A tryptophan on a helix marks this site, which also takes in a proline-bearing loop and a stretch rich in glutamate. The target is a methylated-DNA--protein-cysteine methyltransferase from Chloroflexota, and the binder is a nanobody. Every structure and outcome here is predicted, with no binding measurements behind it.

Target sequence: MKISVTRVSATPLGPVWVAVGEKGLLAVHTHGEQDAFLGDLQRRFPQAEIAWDTPPALAAGRQIQEYLSGEREQFDIPIDWSVLTPFQRAVLQQTFAIPRGETRTYGEIAAAVGKPRAARAVGRAQATNPMPIVIPCHRVVARDGSLHGYGGFNGLETKAWLLRLEGALE

Starting nanobody: EVQLVESGGGLVQPGGSLTLSCAASGFDFSSSMMAWYRQAPGKKRELVAAINKRGIPLYMDSVKGRFTISRDNAKNSVYLQMNSLRAEDTAVYYCARFSVGEKSDISWGQGTLVTVSS

Modelled complex:
């Protein structure tokens, strides 16, 4: 299995590491260091051959930087959904369908996946999203509108900033 | 051709305030994301605050509530209002511009020194 990777150093979220496999996007890391990113890839894909700065990762990284700068509003990056467990896949596919500028509650996502009492499990699936920003877990908020949990760079401030960038928060 | 010129650094007592300014030229300022970074002695340069082209700010947790980033597109300038300053805020502060395109990069000014000392 071949995985294209790159480091996007020039973002307000700090460095962003991106991994793209043969079927699409595999990872976006907005926190930690390169060794943590590569260690996670090796744990998830122990047979993978890592190639740095090849076209798939460079194209995905450019789109992420354009998005964070406000120059891009939509991604054209295929996602490899097969790397997610069935429940997390269902949750993150509903999350992916949330339009830019809108939010949903954890309970709304739970209902959408056919498990209306599973809001806590939905929260865990959002918190372990391996591809934040592109799969917009920041668009899922608590029922009272509070911004609970974001595992990326600078936590809740980053979540609020992404929502403001998108016009979903004042 | 890109030029970023910081000013406003100096010596200030703990609890004090200081305003940094950055005059920009050589690029389309109104379409650019701008930031302030700082570098304390013996440490890596770190983001302090960023502001996108729509004026939406992002702050590091360590400065949130004390610092305010703003921009004036008519003057091609970005500002950092620093209040309630602490000894750990002592650093060289750099204005930064995020370039967008084929290769991500950061353009830097020469920096302005802020010293917080009693």
């Amino acid at each position: 299995m071949k995985i294209s990777v790159t480091r996007v150093s020039a973002t307000p979220l700090g460095p962003v590491w991106v991994a793209v496999g043969e079927k699409g996007l595999l990872a976006v890391h907005t926190h930690g260091e390169q060794d943590a990113f590569l260690g996670d890839l090796q744990r998830r894909f122990p047979q993978a051959e890592i190639a740095w700065d090849t076209p798939p990762a460079l194209a995905a990284g450019r789109q992420i930087q354009e998005y964070l700068s406000g120059e891009r509003e939509q991604f054209d990056i295929p996602i490899d959904w097969s790397v997610l467990t069935p429940f997390q896949r269902a949750v993150l596919q509903q999350t992916f369908a949330i339009p830019r500028g809108e939010t949903r509650t954890y309970g709304e996502i739970a209902a959408a996946v056919g498990k209306p009492r599973a809001a806590r499990a939905v929260g865990r699936a959002q918190a372990t999203n391996p591809m934040p920003i592109v799969i917009p877990c920041h668009r899922v908020v608590a029922r009272d509108g509070s911004l609970h949990g974001y595992g990326g760079f600078n936590g809740l401030e980053t979540k609020a900033w992404l929502l403001r960038l998108e016009g979903a928060l004042e | 051709e890109v030029q970023l010129v910081e000013s406003g650094g100096g010596l200030v007592q703990p609890g004090g305030s200081l305003t940094l300014s950055c005059a920009a030229s050589g690029f389309d300022f109104s379409s650019s994301m701008m930031a302030w970074y700082r570098q304390a002695p013996g440490k890596k340069r770190e983001l302090v605050a960023a502001i996108n082209k729509r004026g939406i700010p992002l702050y590091m947790d360590s400065v949130k509530g004390r610092f305010t980033i703003s921009r004036d597109n008519a003057k091609n300038s970005v500002y950092l209002q620093m209040n309630s300053l602490r000894a750990e805020d002592t650093a060289v502060y750099y204005c930064a511009r995020f370039s967008v395109g084929e290769k991500s990069d950061i353009s830097w000014g020469q920096g302005t020194l802020v010293t917080v000392s009693s």

Residues are numbered sequentially along each chain, without an antibody scheme. At the start, the binder's CDR2 lies against the target's Trp161 and reaches Glu71 and Glu73, while CDR3 covers the target loop from Ala10 to Pro12. This nanobody is our first running best.

## Positions 52 and 98

What happens if we make Asn52Ala in CDR2 and Phe98His in CDR3? Computed binding goes down. The binder's Phe98 rests on the target's Ala10, Thr11 and Pro12, whereas its Asn52 only grazes Trp161 and Leu165. Histidine is smaller and more polar, so it may cover that loop less well. The variant has no reliable pose, however, and either change could be responsible.

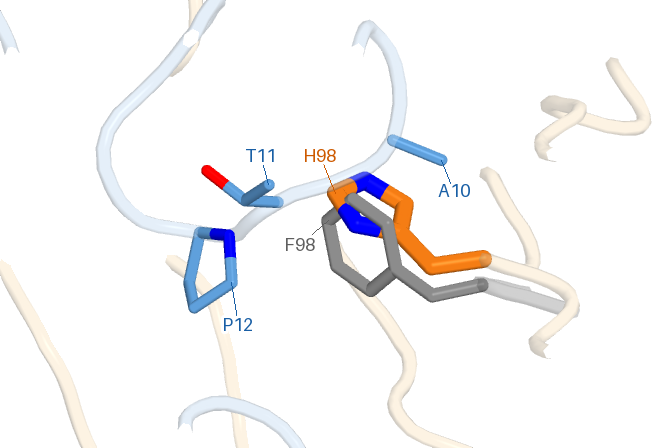
Phe98His, with the old side chain in gray, the new one in orange, and the target's Ala10, Thr11 and Pro12 in blue. Only one of the repeated predictions is pictured each time, with dashes for its possible hydrogen bonds; the discussion ignores those that don't recur across predictions.

## Positions 33 and 98

And if Phe98His is paired with Met33Ala in CDR1? This design comes out far behind in the prediction. In the running best, Met33 lies against the target's Pro12, Ser69 and Trp161, bridging separate parts of the site. Alanine lacks that reach. No dependable pose emerges, but the two changes plausibly thin the packing around Pro12.

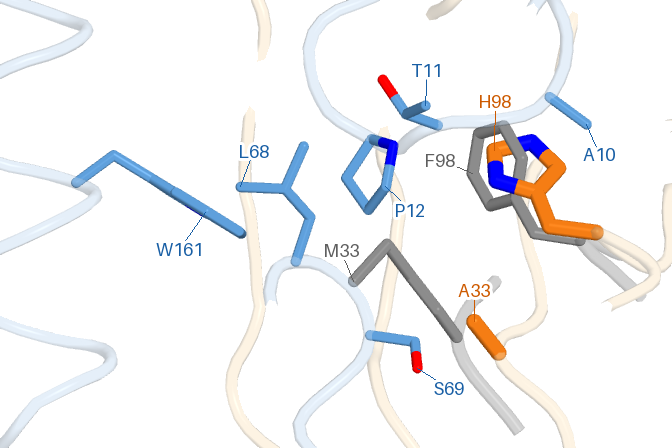
Phe98His and Met33Ala with the target's Ala10 to Pro12, Leu68, Ser69 and Trp161.

## Positions 53 and 99

How would you expect Lys53Tyr and Ser99Leu to fare? The pair is far inferior by the score. The binder's Lys53 forms a salt bridge with the target's Glu71, which tyrosine cannot replace. Ser99 hydrogen-bonds through its backbone to the target's Gln65, and leucine might crowd that approach. Both explanations are inferences, since the variant cannot be placed with confidence.

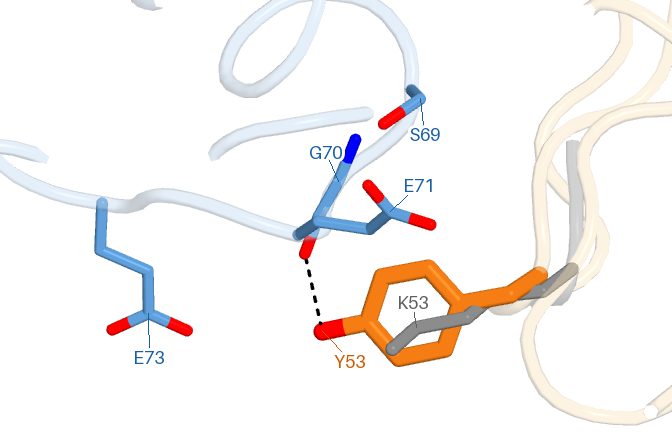
Lys53Tyr beside the target's Ser69, Gly70, Glu71 and Glu73.

## Positions 53 and 103

What about Lys53Arg, together with Lys103Tyr? Computed binding goes up, and both changes enter the running best. Arg53 keeps the salt bridge to the target's Glu71, lies along Ser69, Gly70 and Glu71, and forms a hydrogen bond between its own backbone and that of Ser69. Arginine's broad, flat charged group seems suited to this loop.

Elsewhere, the binder's Met33 gains contact with the target's Leu68, and Met60 with Asn154. Position 103 has no consistent contact before or after, which points toward the arginine without isolating it.

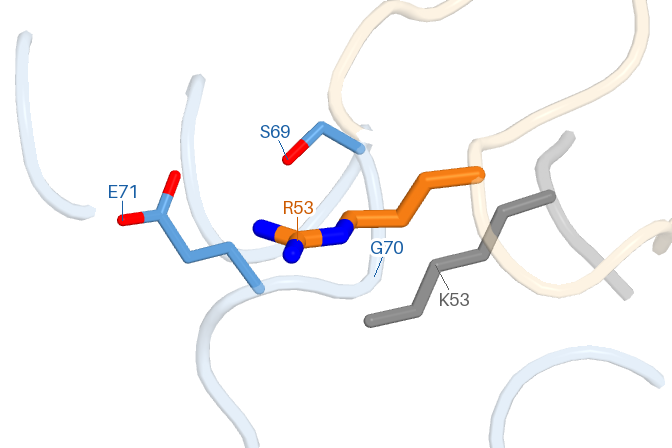
Lys53Arg beside the target's Ser69, Gly70 and Glu71.

## Positions 98 and 102

Which way do two conservative changes, Phe98Tyr and Glu102Asp, take us? The design comes out ahead in the prediction and becomes the running best. Tyr98 covers the target's Ala10 to Pro12 as phenylalanine does. Where Glu102 only brushes the target's Leu58 and Arg62, Asp102 sits against that leucine and forms a salt bridge with the arginine. The binder's Ser104 also gains a hydrogen bond to Gln65. The shorter acid may hold its charge in a better place, though the tyrosine could share the credit.

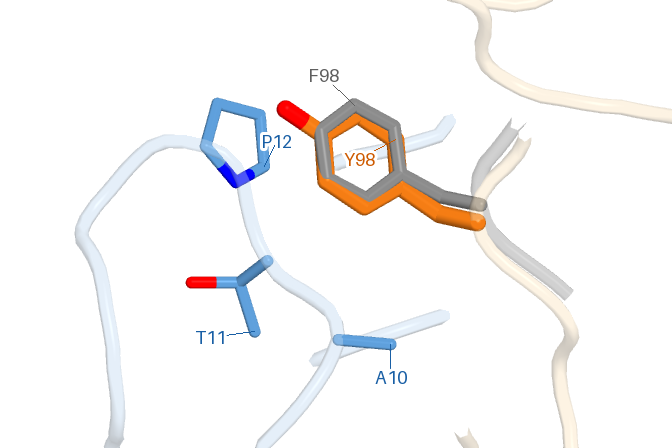
Phe98Tyr with the target's Ala10, Thr11 and Pro12.

## Positions 52 and 98 revisited

On this background, what do Asn52Ala and Tyr98His do? Computed binding drops steeply. The binder's Asn52 now hydrogen-bonds to the backbone of the target's Leu68 and leans on Ser69, and alanine's side chain cannot make that bond. Histidine again puts a smaller ring at the position covering Ala10 to Pro12. Both losses may matter, but there is no trustworthy pose to check them against.

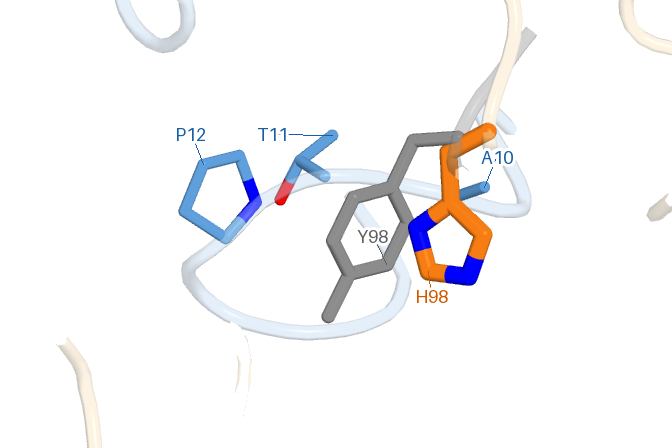
Tyr98His with the target's Ala10, Thr11 and Pro12.

## Positions 31, 99 and 105

Suppose we combine Ser31Arg, Ser99Gly and Asp105Glu: what follows? The result is superior by the score, and all three changes are carried forward. Ser31 has no stable partner, whereas Arg31 joins the binder's Arg53 in pairing with the target's Glu71. Gly99 preserves the backbone hydrogen bond to Gln65, and either acid at 105 merely skims the target's Ala10.

The binder's Leu47 trades contact with Pro12 for Phe153, and its Val100 eases off Gln65. The added salt bridge is an appealing explanation, but glycine's flexibility could also help CDR3 settle.

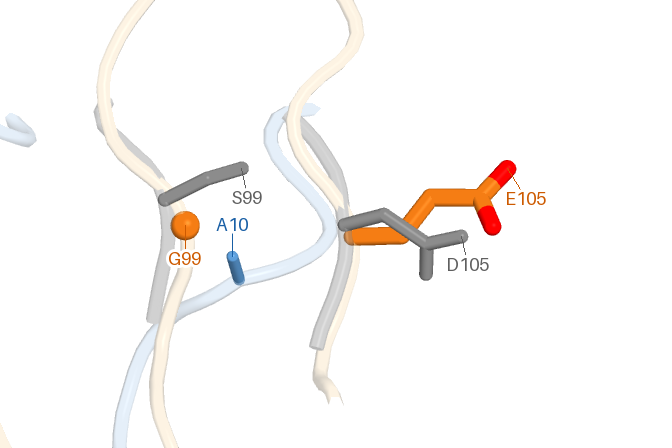
Ser99Gly and Asp105Glu with the target's Ala10.

## Positions 99 and 102

What if Gly99Ser and Asp102Glu restore two starting residues? The design falls far behind in the prediction. Ser99 retains the backbone bond to the target's Gln65, but the binder's nearby Gly101 loses its own. Glu102 gives up the packing against the target's Leu58 and the salt bridge to Arg62. Among other shifts, the binder's Asn52 loses its bond to Leu68, while Met33 gains contact with Trp161. Slightly larger side chains may be enough to reseat the loops.

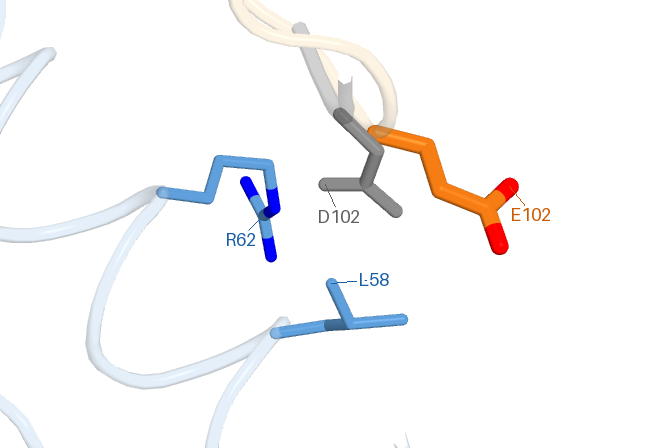
Asp102Glu with the target's Leu58 and Arg62.

## Positions 54 and 56

How does the design respond to Arg54Asp and Ile56Tyr in CDR2? Computed binding goes down sharply. The binder's Arg54 sits near a like charge, the target's Arg100, but it also forms a salt bridge with Glu73 and a hydrogen bond to the backbone of Gly70. Aspartate would probably forfeit both and repel Glu73.

Ile56 nestles against the target's Arg164 and Leu165, with its backbone bonded to Trp161, and tyrosine may be too bulky there. The variant's pose is uncertain, and the two effects cannot be separated.

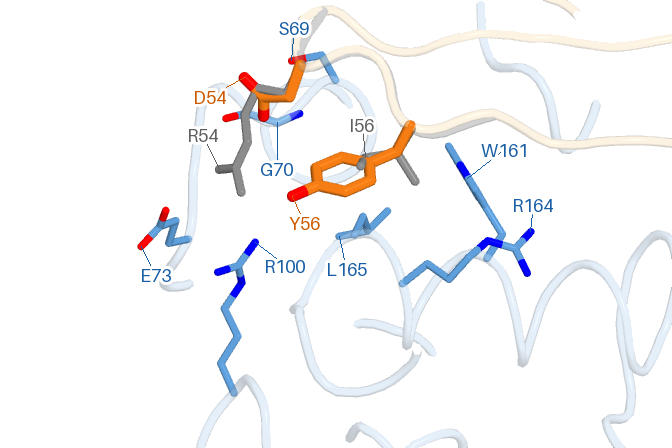
Arg54Asp and Ile56Tyr, laid onto the earlier design's pose, with target residues including Gly70, Glu73, Arg100, Trp161, Arg164 and Leu165.

## Positions 31 and 102

Where would you place Arg31Gly combined with Asp102Glu? It is inferior to the running best by the score. Gly31 loses the salt bridge to the target's Glu71, and the binder's Asn52 and Arg54 lose their hydrogen bonds to the target backbone. This time Glu102 keeps contact with the target's Leu58 and the salt bridge to Arg62. Glutamate can therefore make that pairing, and the missing Arg31 may account for part of the decline.

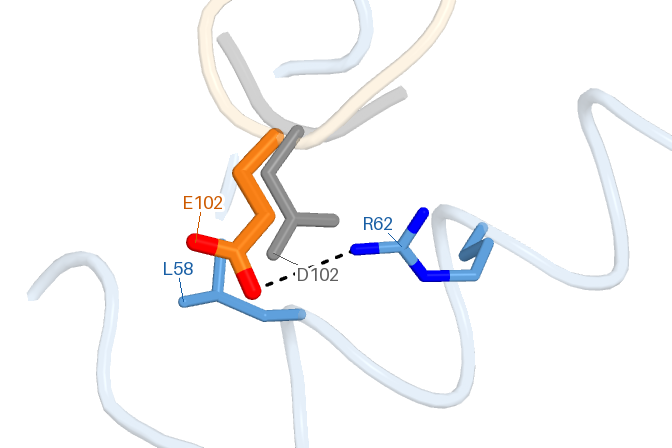
Asp102Glu beside the target's Leu58 and Arg62.

## Positions 99 and 106

What comes of putting two leucines into CDR3, with Gly99Leu and Ile106Leu? The prediction puts this design far behind. Leu106 rests on the target's Ala10 just as isoleucine does, but Leu99 loses the backbone hydrogen bond and hardly meets Gln65. The binder's Asn52 also loses its bond to Leu68, although Ser104 gains one to the backbone of the target's Ser9. Both designs with leucine at 99 fare very poorly, suggesting little room for bulk there.

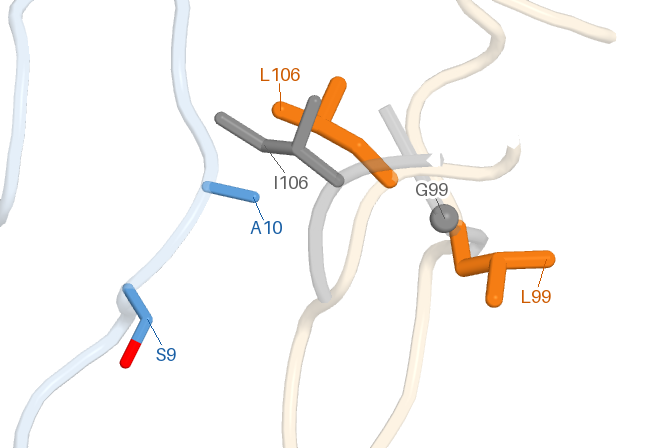
Gly99Leu and Ile106Leu with the target's Ser9 and Ala10.

## Positions 50 and 98

If Ala50Ile enlarges one side chain while Tyr98Asn shrinks another, what is the net effect? Computed binding goes down a long way. In the running best, both binder residues touch the target's Pro12. Asparagine removes the aromatic face, a common partner for proline rings, and isoleucine may overfill the space that alanine occupies. With no convincing pose for the variant, this remains conjecture.

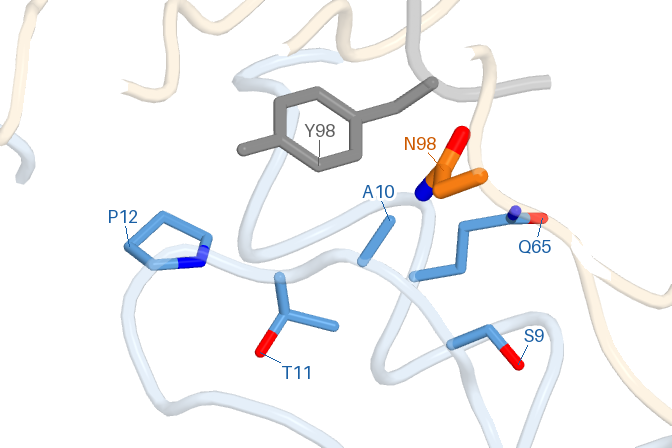
Tyr98Asn with the target's Ser9 to Pro12 and Gln65.

## Positions 31 and 56

What do you expect from Arg31Tyr and Ile56Leu? This design comes out behind in the prediction. Neither new residue holds a steady contact. Position 31 loses its salt bridge to the target's Glu71, and position 56 loses its backbone bond to Trp161 and its packing against Arg164 and Leu165. The binder's Met33, Leu47 and Ala50 shed contacts too. Leucine matches isoleucine in size, so branching may matter here, though the lost charge could also explain the result.

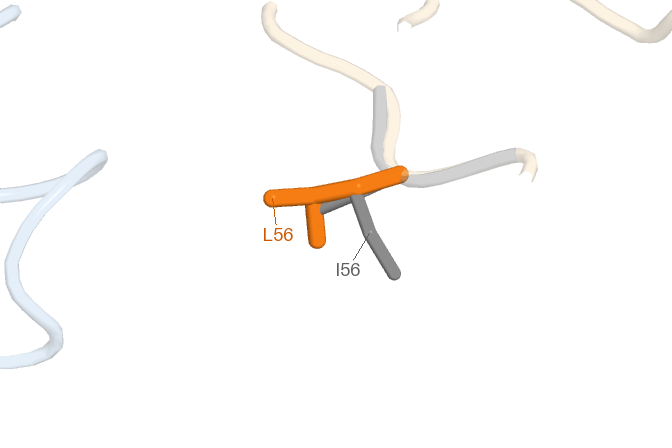
Ile56Leu, with the old binder laid onto the new pose and no target residue near enough to be drawn.

## Positions 33 and 100

How about Met33Ala alongside Val100Thr? By the score, it is greatly inferior, and the variant finds no reliable pose. The binder's Val100 makes only glancing contact with the target's Gln65, whereas Met33 fits against Pro12, Leu68 and Ser69. Losing methionine's long nonpolar chain is the likelier cause, consistent with the earlier Met33Ala design, although neither tests that change alone.

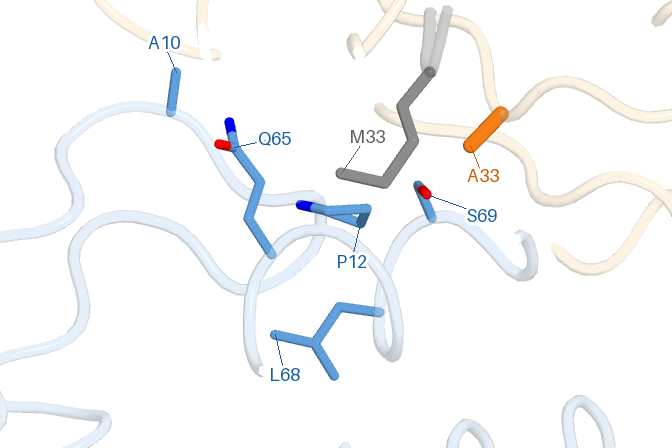
Met33Ala with the target's Ala10, Pro12, Gln65, Leu68 and Ser69.

## Positions 54, 58 and 106

What happens when the binder takes Arg54Leu, Leu58Ile and Ile106Arg together? Computed binding falls heavily, so the running best stands. Leucine at 54 cannot form a salt bridge with the target's Glu73. The binder's Leu58 sits among Pro12, Glu157 and Trp161, where different branching might fit poorly, and arginine at 106 brings charge to a nonpolar contact with the target's Ala10. The pose is too uncertain to tell which matters most.

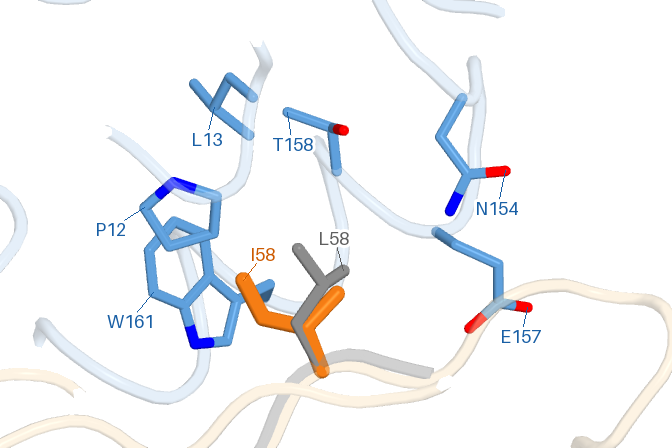
The binder's Leu58Ile, laid onto the earlier design's pose, with target residues including Pro12, Glu157 and Trp161.

## What this target wants

The best design overall is the one completed by Ser31Arg, Ser99Gly and Asp105Glu, which also carries Lys53Arg, Lys103Tyr, Phe98Tyr and Glu102Asp. It comes out far ahead of the start in the prediction, with a confidently modelled interface in which Tyr103 now touches the target's Asp53 and Leu58.

Final nanobody: EVQLVESGGGLVQPGGSLTLSCAASGFDFSRSMMAWYRQAPGKKRELVAAINRRGIPLYMDSVKGRFTISRDNAKNSVYLQMNSLRAEDTAVYYCARYGVGDYSEISWGQGTLVTVSS

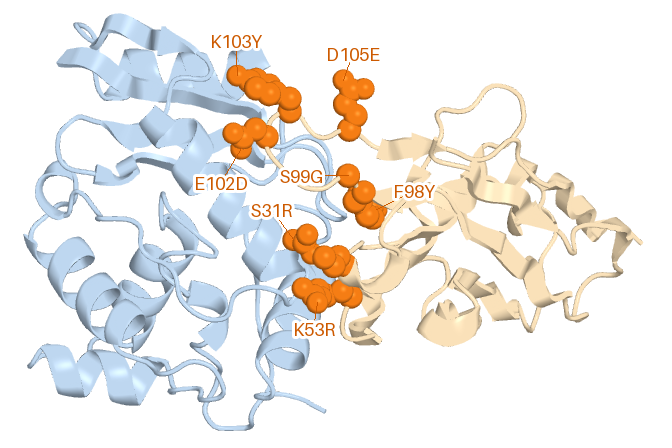
The whole final complex, with the target in pale blue, the binder in pale orange, and side chains that differ from the start as orange spheres.

The predictions favor arginines at binder positions 31, 53 and 54, facing the target's Glu71 and Glu73, with Asn52 bonding to the nearby target backbone. Around the target's Pro12, they favor a six-membered aromatic ring at 98, methionine at 33 and a small residue at 50. Along the Trp161 helix, they favor keeping the binder's nonpolar Ile56 and Leu58. In CDR3, they favor glycine at 99, its backbone close to the target's Gln65, and aspartate at 102, opposite Arg62.

Designs score worse when they remove those positive charges, shrink the side chains at 33 or 98, put bulk at 99, or reshape the side chain at 56. Because every change comes with at least one other, these predicted preferences are firmer for the combinations than for any single residue.